A phenylalanine juts from a helix of the Thermoplasmata peroxidase, surrounded mostly by charged and polar side chains. This patch was the site for an antibody Fv.

The target, possibly one domain of the enzyme: MIKDYRSVELPERLKAMISYAFELTKTPWEMKEEDVFSLKNTGFSDADILAINLIISYFNFVNRIALGLGVEFTGDEVTGYRY

The starting antibody: VH: DVQLQESGPSLVKPSQTLSLTCSVTGDSVTNGNWSWIRKFPGNRLEYMGYVDYDGNIYYNPSLKSRISITRDTSKNQYYLDLNSVTTEDTATYYCANNLYGYWGQGTLVTVSA VL: DIVLTQSPATLSVTPGNSVSLSCRASQSIKDFLHWYQQKSHESPRLLIKFAEFLESGIPSRFSGSGSGTDFTLSINSVETEDFGMYFCQQNYGRYFTFGGGTKLEIK

Structure prediction before any mutation:
């Protein structure tokens, strides 16, 4: 049975996920095979790690779009962009 | 609860293959890393290899040419084969699960003519 | 190949005193370092995982610290049941290794 990463209660697994997320977000070009295996070694399957990676990448994708376009929503501006 | 039990011969002749079985109860061999570890005379421990959640197998590079680890999920067992043994392979062999800190009781294997 | 060097090789202590055991890695293993105790004729027992997390059922007099290359196992007020071998083990990456061990013995 493969555990859902969101059901993980162990602090070492959470710490490993957060460290992985930080590296993938800030310095993705510095990711090593060892970082993936180390995440696996806290109890994640390959499927779990793919799911974790996709979630992190989705948030990075959205954030980079918003920041790169200067998109901001305000209460009175329906179609406007604010740099 | 989770129990691990090593089984196999206690005496193996040089140049033969050492074959051990780890029988697991209380959890599935697909849940976590399942390892083989040996303790030499003189209290030195060596991590021999393991099988992960997905069935991938990783060997200590120093043993790579001689070691084979396999598992049978239908029997809930995993196995160690160590080829071409010498007297230097005399040790107590343990199966273990890293995630839960569970260890078998260990089995002493002596390699002697 | 990641080498774990434990020191001292032997540590003599009077029960009631506190001790620290050292494990040093040949390269950074972040916090992927675990501590085991092994008494004569017994299987190893996990004490500390991921440098600092005390395993369930282990007395609170045991604690771990460190990251990167330098790690310490501390035993506050050693009890007679604590004597035996102590091993560090790393699982950074795909290849796992043990340290050479520290023997904790009565003074």
């Amino acid at each position: 049975m493969i555990k859902d990463y969101r059901s993980v209660e162990l602090p070492e697994r959470l710490k490993a996920m957060i460290s992985y997320a930080f590296e993938l977000t800030k310095t993705p070009w510095e990711m090593k095979e060892e970082d993936v295996f180390s995440l696996k070694n806290t109890g994640f399957s390959d499927a779990d790690i793919l799911a974790i990676n996709l979630i992190i990448s989705y948030f990075n994708f959205v954030n980079r779009i918003a920041l790169g376009l200067g998109v901001e929503f305000t209460g009175d501006e329906v179609t406007g962009y604010r740099y | 609860d989770v129990q691990l039990q090593e089984s196999g011969p206690s005496l193996v002749k040089p140049s033969q293959t050492l074959s051990l079985t780890c029988s697991v109860t209380g959890d599935s061999v697909t849940n976590g890393n399942w390892s083989w570890i040996r303790k030499f005379p003189g209290n030195r421990l060596e991590y021999m290899g393991y099988v992960d959640y997905d069935g991938n197998i990783y060997y200590n590079p120093s043993l790579k040419s001689r070691i084979s680890i396999t598992r049978d999920t239908s029997k809930n067992q995993y196995y160690l084969d160590l080829n071409s043994v010498t007297t230097e392979d005399t040790a107590t062999y343990y199966c273990a699960n890293n995630l839960y800190g569970y260890w078998g009781q260990g089995t002493l294997v002596t390699v002697s003519a | 190949d990641i080498v774990l060097t434990q020191s001292p090789a032997t540590l003599s202590v009077t029960p009631g005193n506190s001790v620290s055991l050292s494990c040093r890695a040949s390269q950074s293993i972040k916090d992927f370092l675990h501590w085991y105790q092994q008494k004569s004729h017994e299987s190893p027992r996990l004490l500390i995982k991921f440098a600092e997390f005390l395993e369930s059922g282990i007395p609170s007099r045991f604690s771990g610290s460190g990251s990167g290359t330098d790690f310490t196992l501390s035993i506050n007020s050693v009890e007679t049941e604590d004597f035996g071998m102590y091993f560090c083990q790393q699982n950074y990456g795909r290849y796992f290794t043990f340290g050479g061990g520290t023997k904790l013995e009565i003074k």

Every structure and binding effect here was computed, not measured. Antibody residues are marked HC (heavy chain) or LC (light chain) and numbered sequentially along each chain; unmarked residues are the target's. Each variant was compared with the parent, the best design up to that point.

## HC N33H + I57T

HC N33, in CDR-H1, grazed N41, while HC I57, in CDR-H2, had no lasting target contact. With both mutated, computed binding held level. The histidine lay against K40 and N41 and hydrogen-bonded to the latter, but these contacts brought no net benefit. The threonine stayed clear of the target.

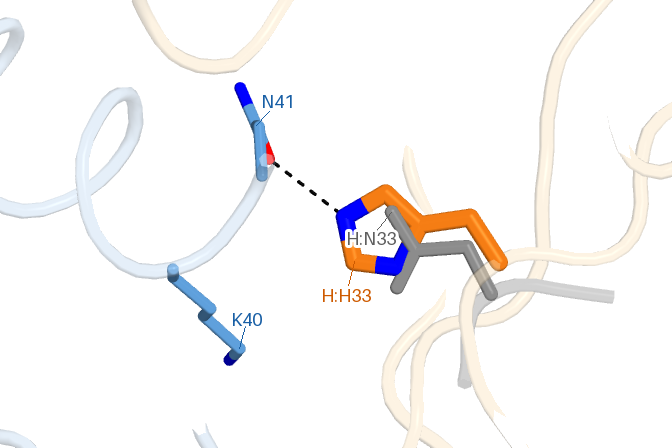
HC N33H beside target K40 and N41, with the old side chain gray, the new one orange and target residues blue. Dashes in these pictures mark polar contacts in a single prediction; the text follows the consensus of the predictions, so the two can differ.

## LC Y92H + R94F

In CDR-L3, LC Y92 rested against E34 and S38, and LC R94 formed a salt bridge with E33 while leaning on the exposed F37. This variant was less likely to bind, by the model. The histidine hydrogen-bonded to S38 but left E34, and the phenylalanine touched E33 and F37 with no charge to offer. Either loss could have been responsible.

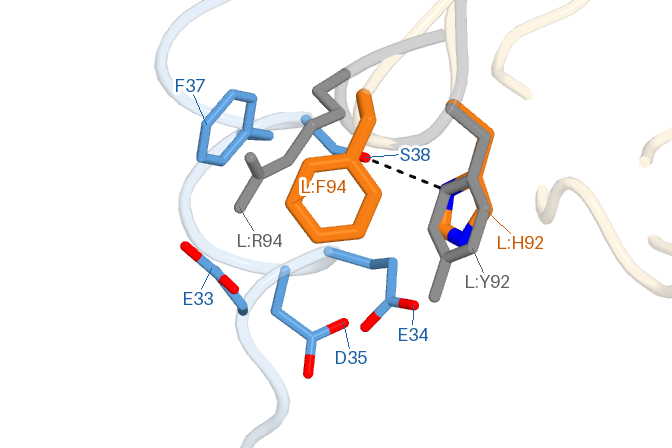
LC Y92H + R94F with target E33, E34, D35, F37 and S38.

## HC N56H

HC N56, in CDR-H2, only brushed K40 and D46. Histidine left predicted affinity essentially unchanged. It made the same faint contacts, suggesting a peripheral position.

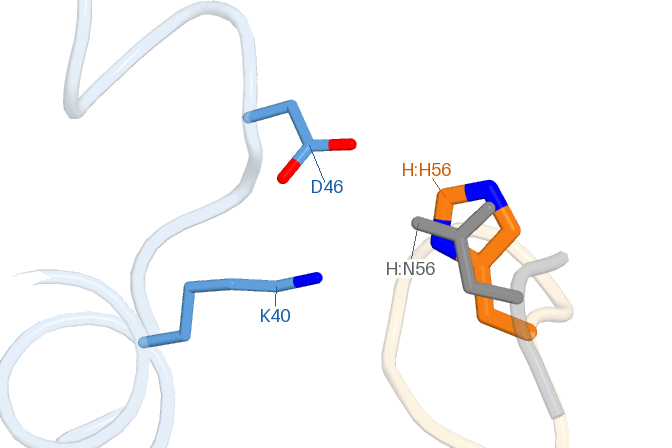
HC N56H near target K40 and D46.

## HC Y58L

The ring of HC Y58, also in CDR-H2, lay against F37. The leucine variant was expected to bind about as well as the parent. Leucine hardly reached F37, while HC D54 gained a salt bridge with K40. The ring's contact may have been worth little, or the new pairing made up for it.

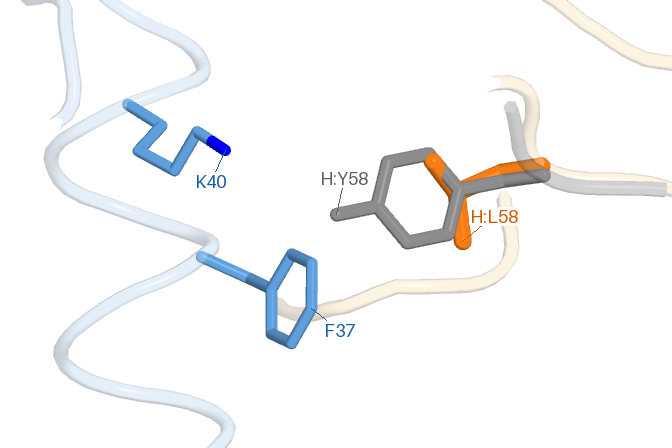
HC Y58L with target F37 and K40.

## HC D54Y + LC Y92K

HC D54 touched S45 and hydrogen-bonded to the backbone of D46, despite their like charges; LC Y92 covered E34 and S38. Computed binding went down. The model could not place this variant reliably, so its contacts explained nothing, and neither mutation could be singled out.

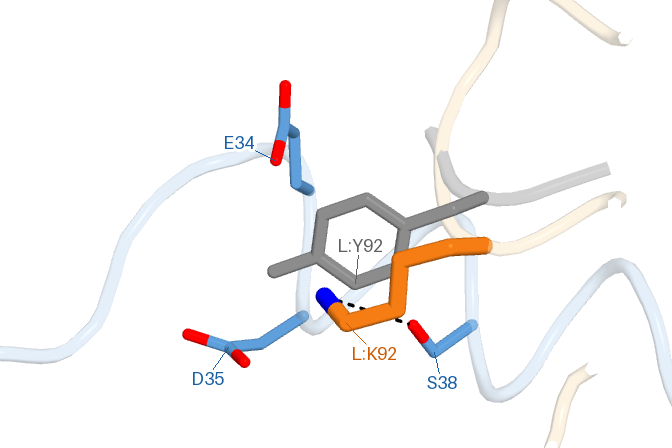
LC Y92K with target E34, D35 and S38.

## LC E52D

LC E52, in CDR-L2, made a salt bridge with K15. Shortening it had no clear effect on predicted affinity. Aspartate scarcely reached the lysine, which suggested the bridge was dispensable, perhaps because LC D31 also paired with K15.

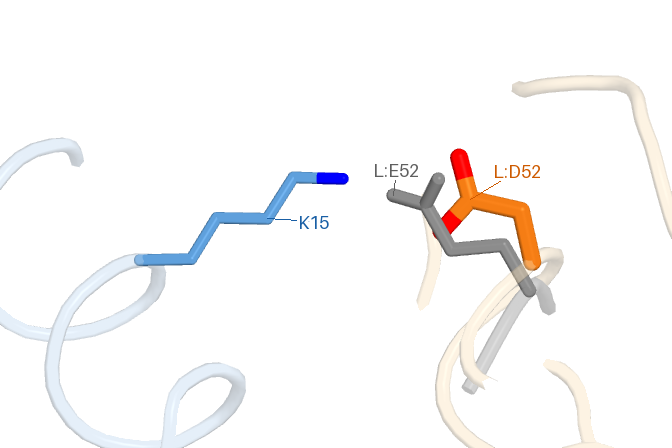
LC E52D beside target K15.

## LC N91S + F96P

Both CDR-L3 residues pressed against N41, and LC N91 also reached it through a backbone hydrogen bond. Together, the mutations were expected to enhance affinity, and the variant became the parent.

Serine kept the backbone bond, and proline still touched N41. Elsewhere, HC Y50 gained a hydrogen bond to N41 and HC N33 one to the K40 backbone, while the LC E52 salt bridge disappeared. Smaller side chains may have let the heavy chain settle closer, though their separate contributions were unknown.

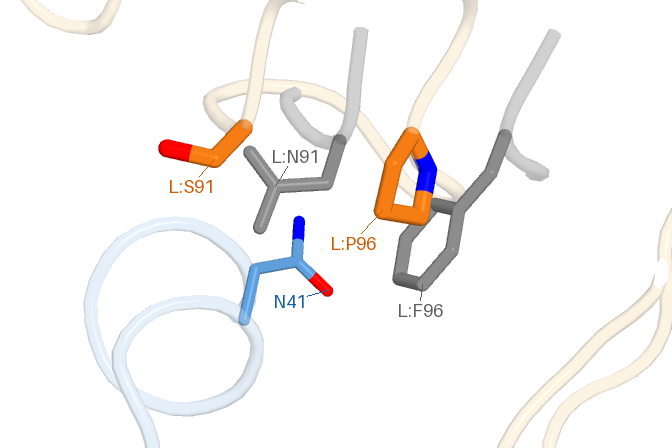
LC N91S + F96P around target N41.

## HC Y58F

In the new parent, HC Y58 contacted both F37 and K40. Removing its hydroxyl made the antibody neither more nor less likely to bind, by the model. Phenylalanine kept both contacts, so the hydroxyl appeared to add little.

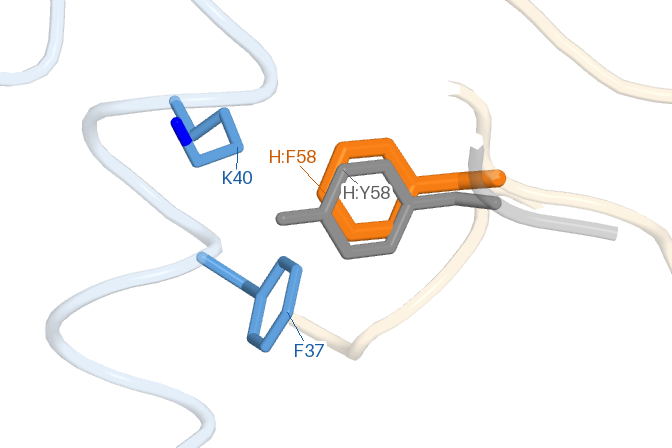
HC Y58F against target F37 and K40.

## HC Y53V

HC Y53, in CDR-H2, rested on S45 in a target loop. The valine variant was expected to be a stronger binder and was carried forward. Valine touched G43 as well as S45, and HC Y100 picked up L10, although LC P96 lost N41. A compact, branched side chain probably fitted this glycine-containing turn better than a long ring.

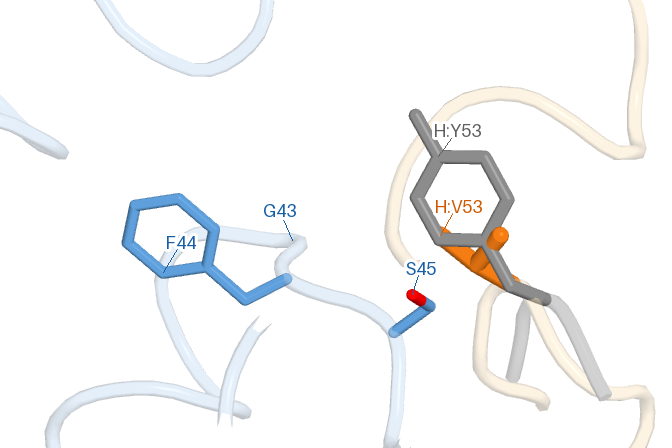
HC Y53V beside target G43, F44 and S45.

## LC K49N + Y92N

The framework residue LC K49 formed a salt bridge with E12. LC Y92 by now spanned E34, D35 and S38, hydrogen-bonding to D35 and, backbone to backbone, to S38. Computed binding fell sharply.

LC N49 hydrogen-bonded to E12 and K15 but lacked the charge, and LC N92 only skimmed the helix. LC K30 also lost its salt bridge with E23. Both mutations plausibly contributed.

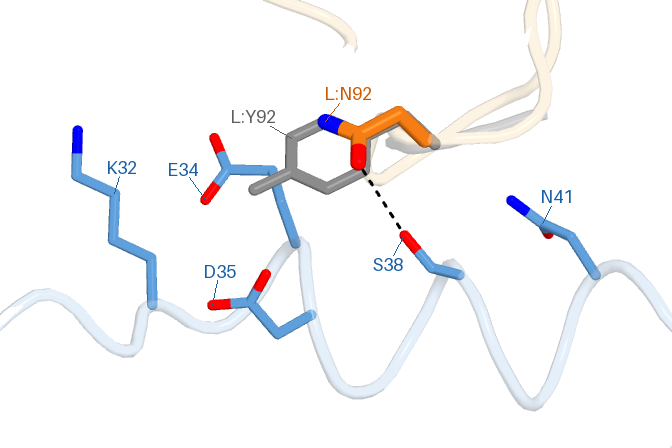
LC Y92N with target K32, E34, D35, S38 and N41.

## LC Y92D

Here LC Y92, with its hold on E34, D35 and S38, was mutated alone. The result was expected to be a much weaker binder. Aspartate made only glancing contacts and lost the tyrosine's hydrogen bonds. The likely cost was the ring's broad coverage of the helix, compounded by placing a negative charge near two acidic residues.

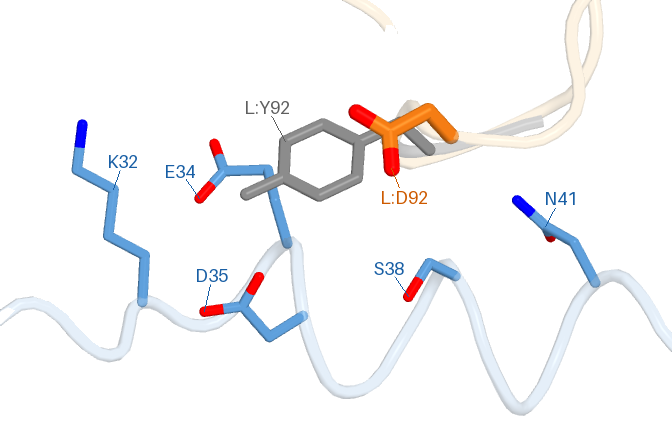
LC Y92D with target K32, E34, D35, S38 and N41.

## LC F32S + R94I

LC F32, in CDR-L1, covered A16, S19 and S38, while LC R94 paired with E33 and leaned on F37. The two mutations were expected to reduce affinity greatly.

Serine retained just a trace of contact with S38, and isoleucine touched E33 and F37 without a salt bridge. HC Y100 also lost contacts with L10, E12 and the T42 backbone. Removing a ring that spanned two helices may have unsettled the interface, but the lost charge could have mattered too.

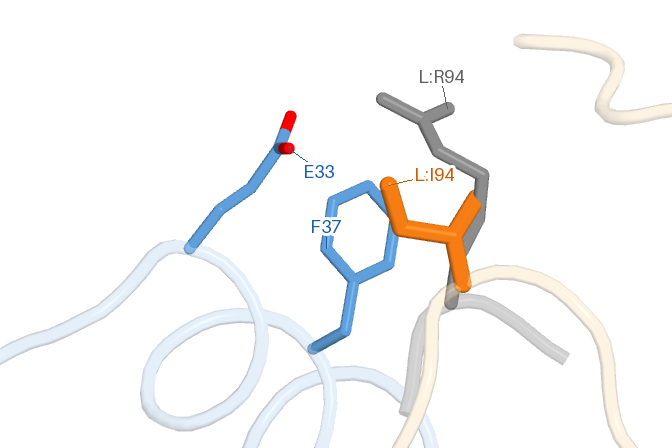
LC R94I with target E33 and F37.

## HC Y50K + Y58M

In CDR-H2, HC Y50 hydrogen-bonded to N41, and HC Y58 lay over F37 and K40. Predicted affinity stayed about where it was. Lysine preserved the bond to N41, whereas methionine made no persistent contact. As with leucine earlier, the ring at HC position 58 seemed expendable.

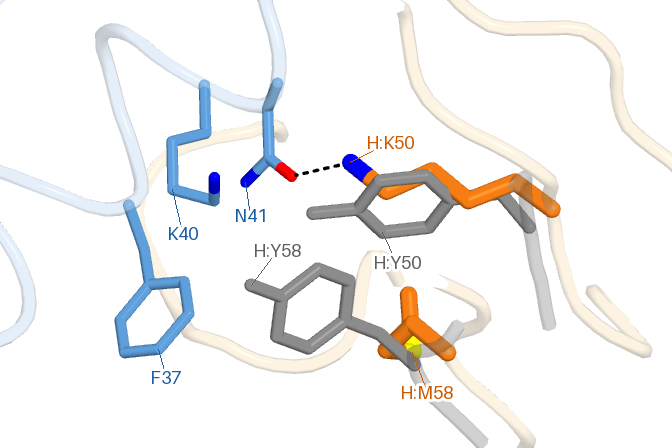
HC Y50K + Y58M with target F37, K40 and N41.

## HC G32N + LC Y95L

HC G32, in CDR-H1, lay just within reach of R13 and G43, and LC Y95, in CDR-L3, had no stable target contact. Computed binding went up, making this variant the parent. Asparagine touched the same residues just as lightly, and leucine remained off the target. The contacts did not explain the gain; an effect on loop shape was one possibility.

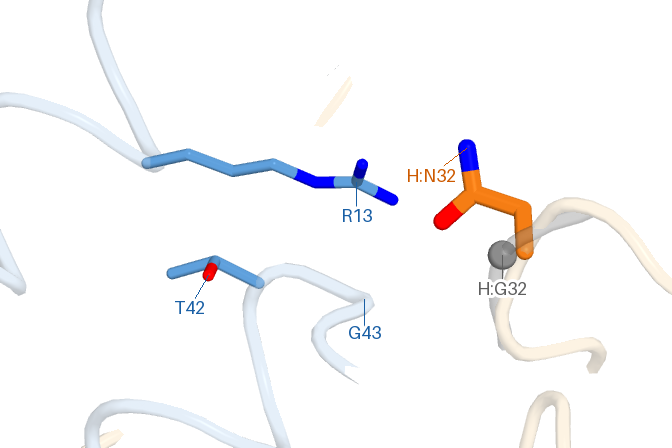
HC G32N near target R13, T42 and G43.

## HC Y50H + LC Y92K

HC Y50 supplied a hydrogen bond to N41, and LC Y92 lay across E34, D35 and S38. By the model, this variant was far less likely to bind.

Histidine lost hold of N41. Lysine formed a salt bridge with D35 and hydrogen bonds with S38, but no longer covered E34. A complementary charge thus did not rescue the variant, although the loss at N41 may have shared the blame.

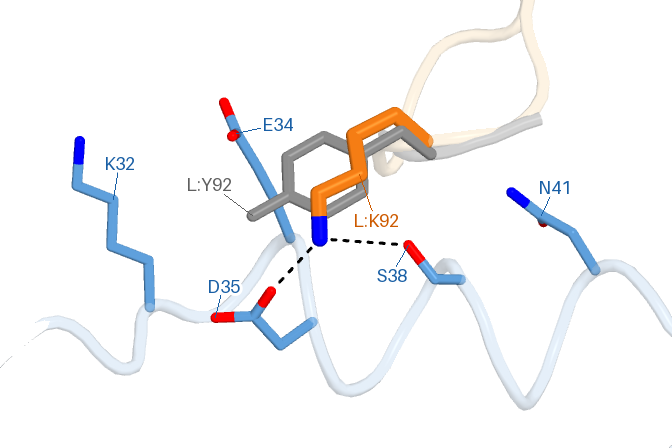
LC Y92K with target K32, E34, D35, S38 and N41.

## What the predictions favor

The best design carried HC G32N + Y53V and LC N91S + Y95L + F96P. It was expected to be a much stronger binder than the starting antibody, and its interface was modelled with confidence.

Its sequence: VH: DVQLQESGPSLVKPSQTLSLTCSVTGDSVTNNNWSWIRKFPGNRLEYMGYVDVDGNIYYNPSLKSRISITRDTSKNQYYLDLNSVTTEDTATYYCANNLYGYWGQGTLVTVSA VL: DIVLTQSPATLSVTPGNSVSLSCRASQSIKDFLHWYQQKSHESPRLLIKFAEFLESGIPSRFSGSGSGTDFTLSINSVETEDFGMYFCQQSYGRLPTFGGGTKLEIK

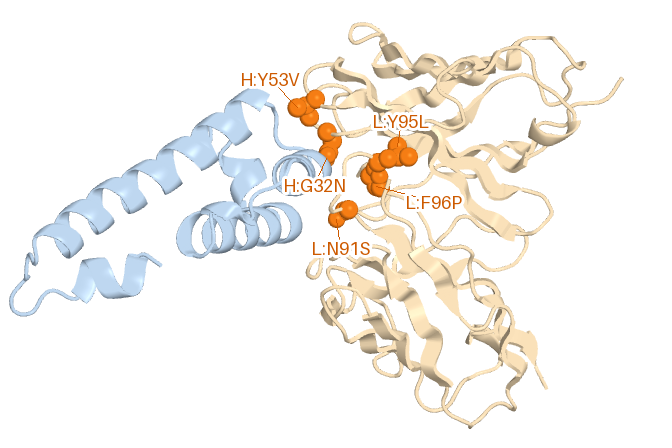
The final complex, with the target pale blue, the antibody pale orange and side chains that differ from the start as orange spheres.

The predictions favor tyrosine at LC 92, lying across E34, D35 and S38. Every variant that replaced it fared worse, though only aspartate was tested alone. They also support keeping the ring of LC F32 over A16, S19 and S38, and the positive charges of LC K49 and LC R94 opposite E12 and E33, with the caution that these were only mutated in pairs.

Around N41, the model favored the smaller serine and proline together at LC 91 and 96, with a hydrogen-bonding side chain at HC 50. Beside S45, it preferred compact valine at HC 53. The conspicuous F37 needed no aromatic partner at HC 58, and HC 56 and LC 52 tolerated the changes tried.

The main things to avoid are an acid facing E34 and D35, and probably any trade of broad aromatic contacts or the salt bridges to E12 and E33 for short polar or uncharged side chains.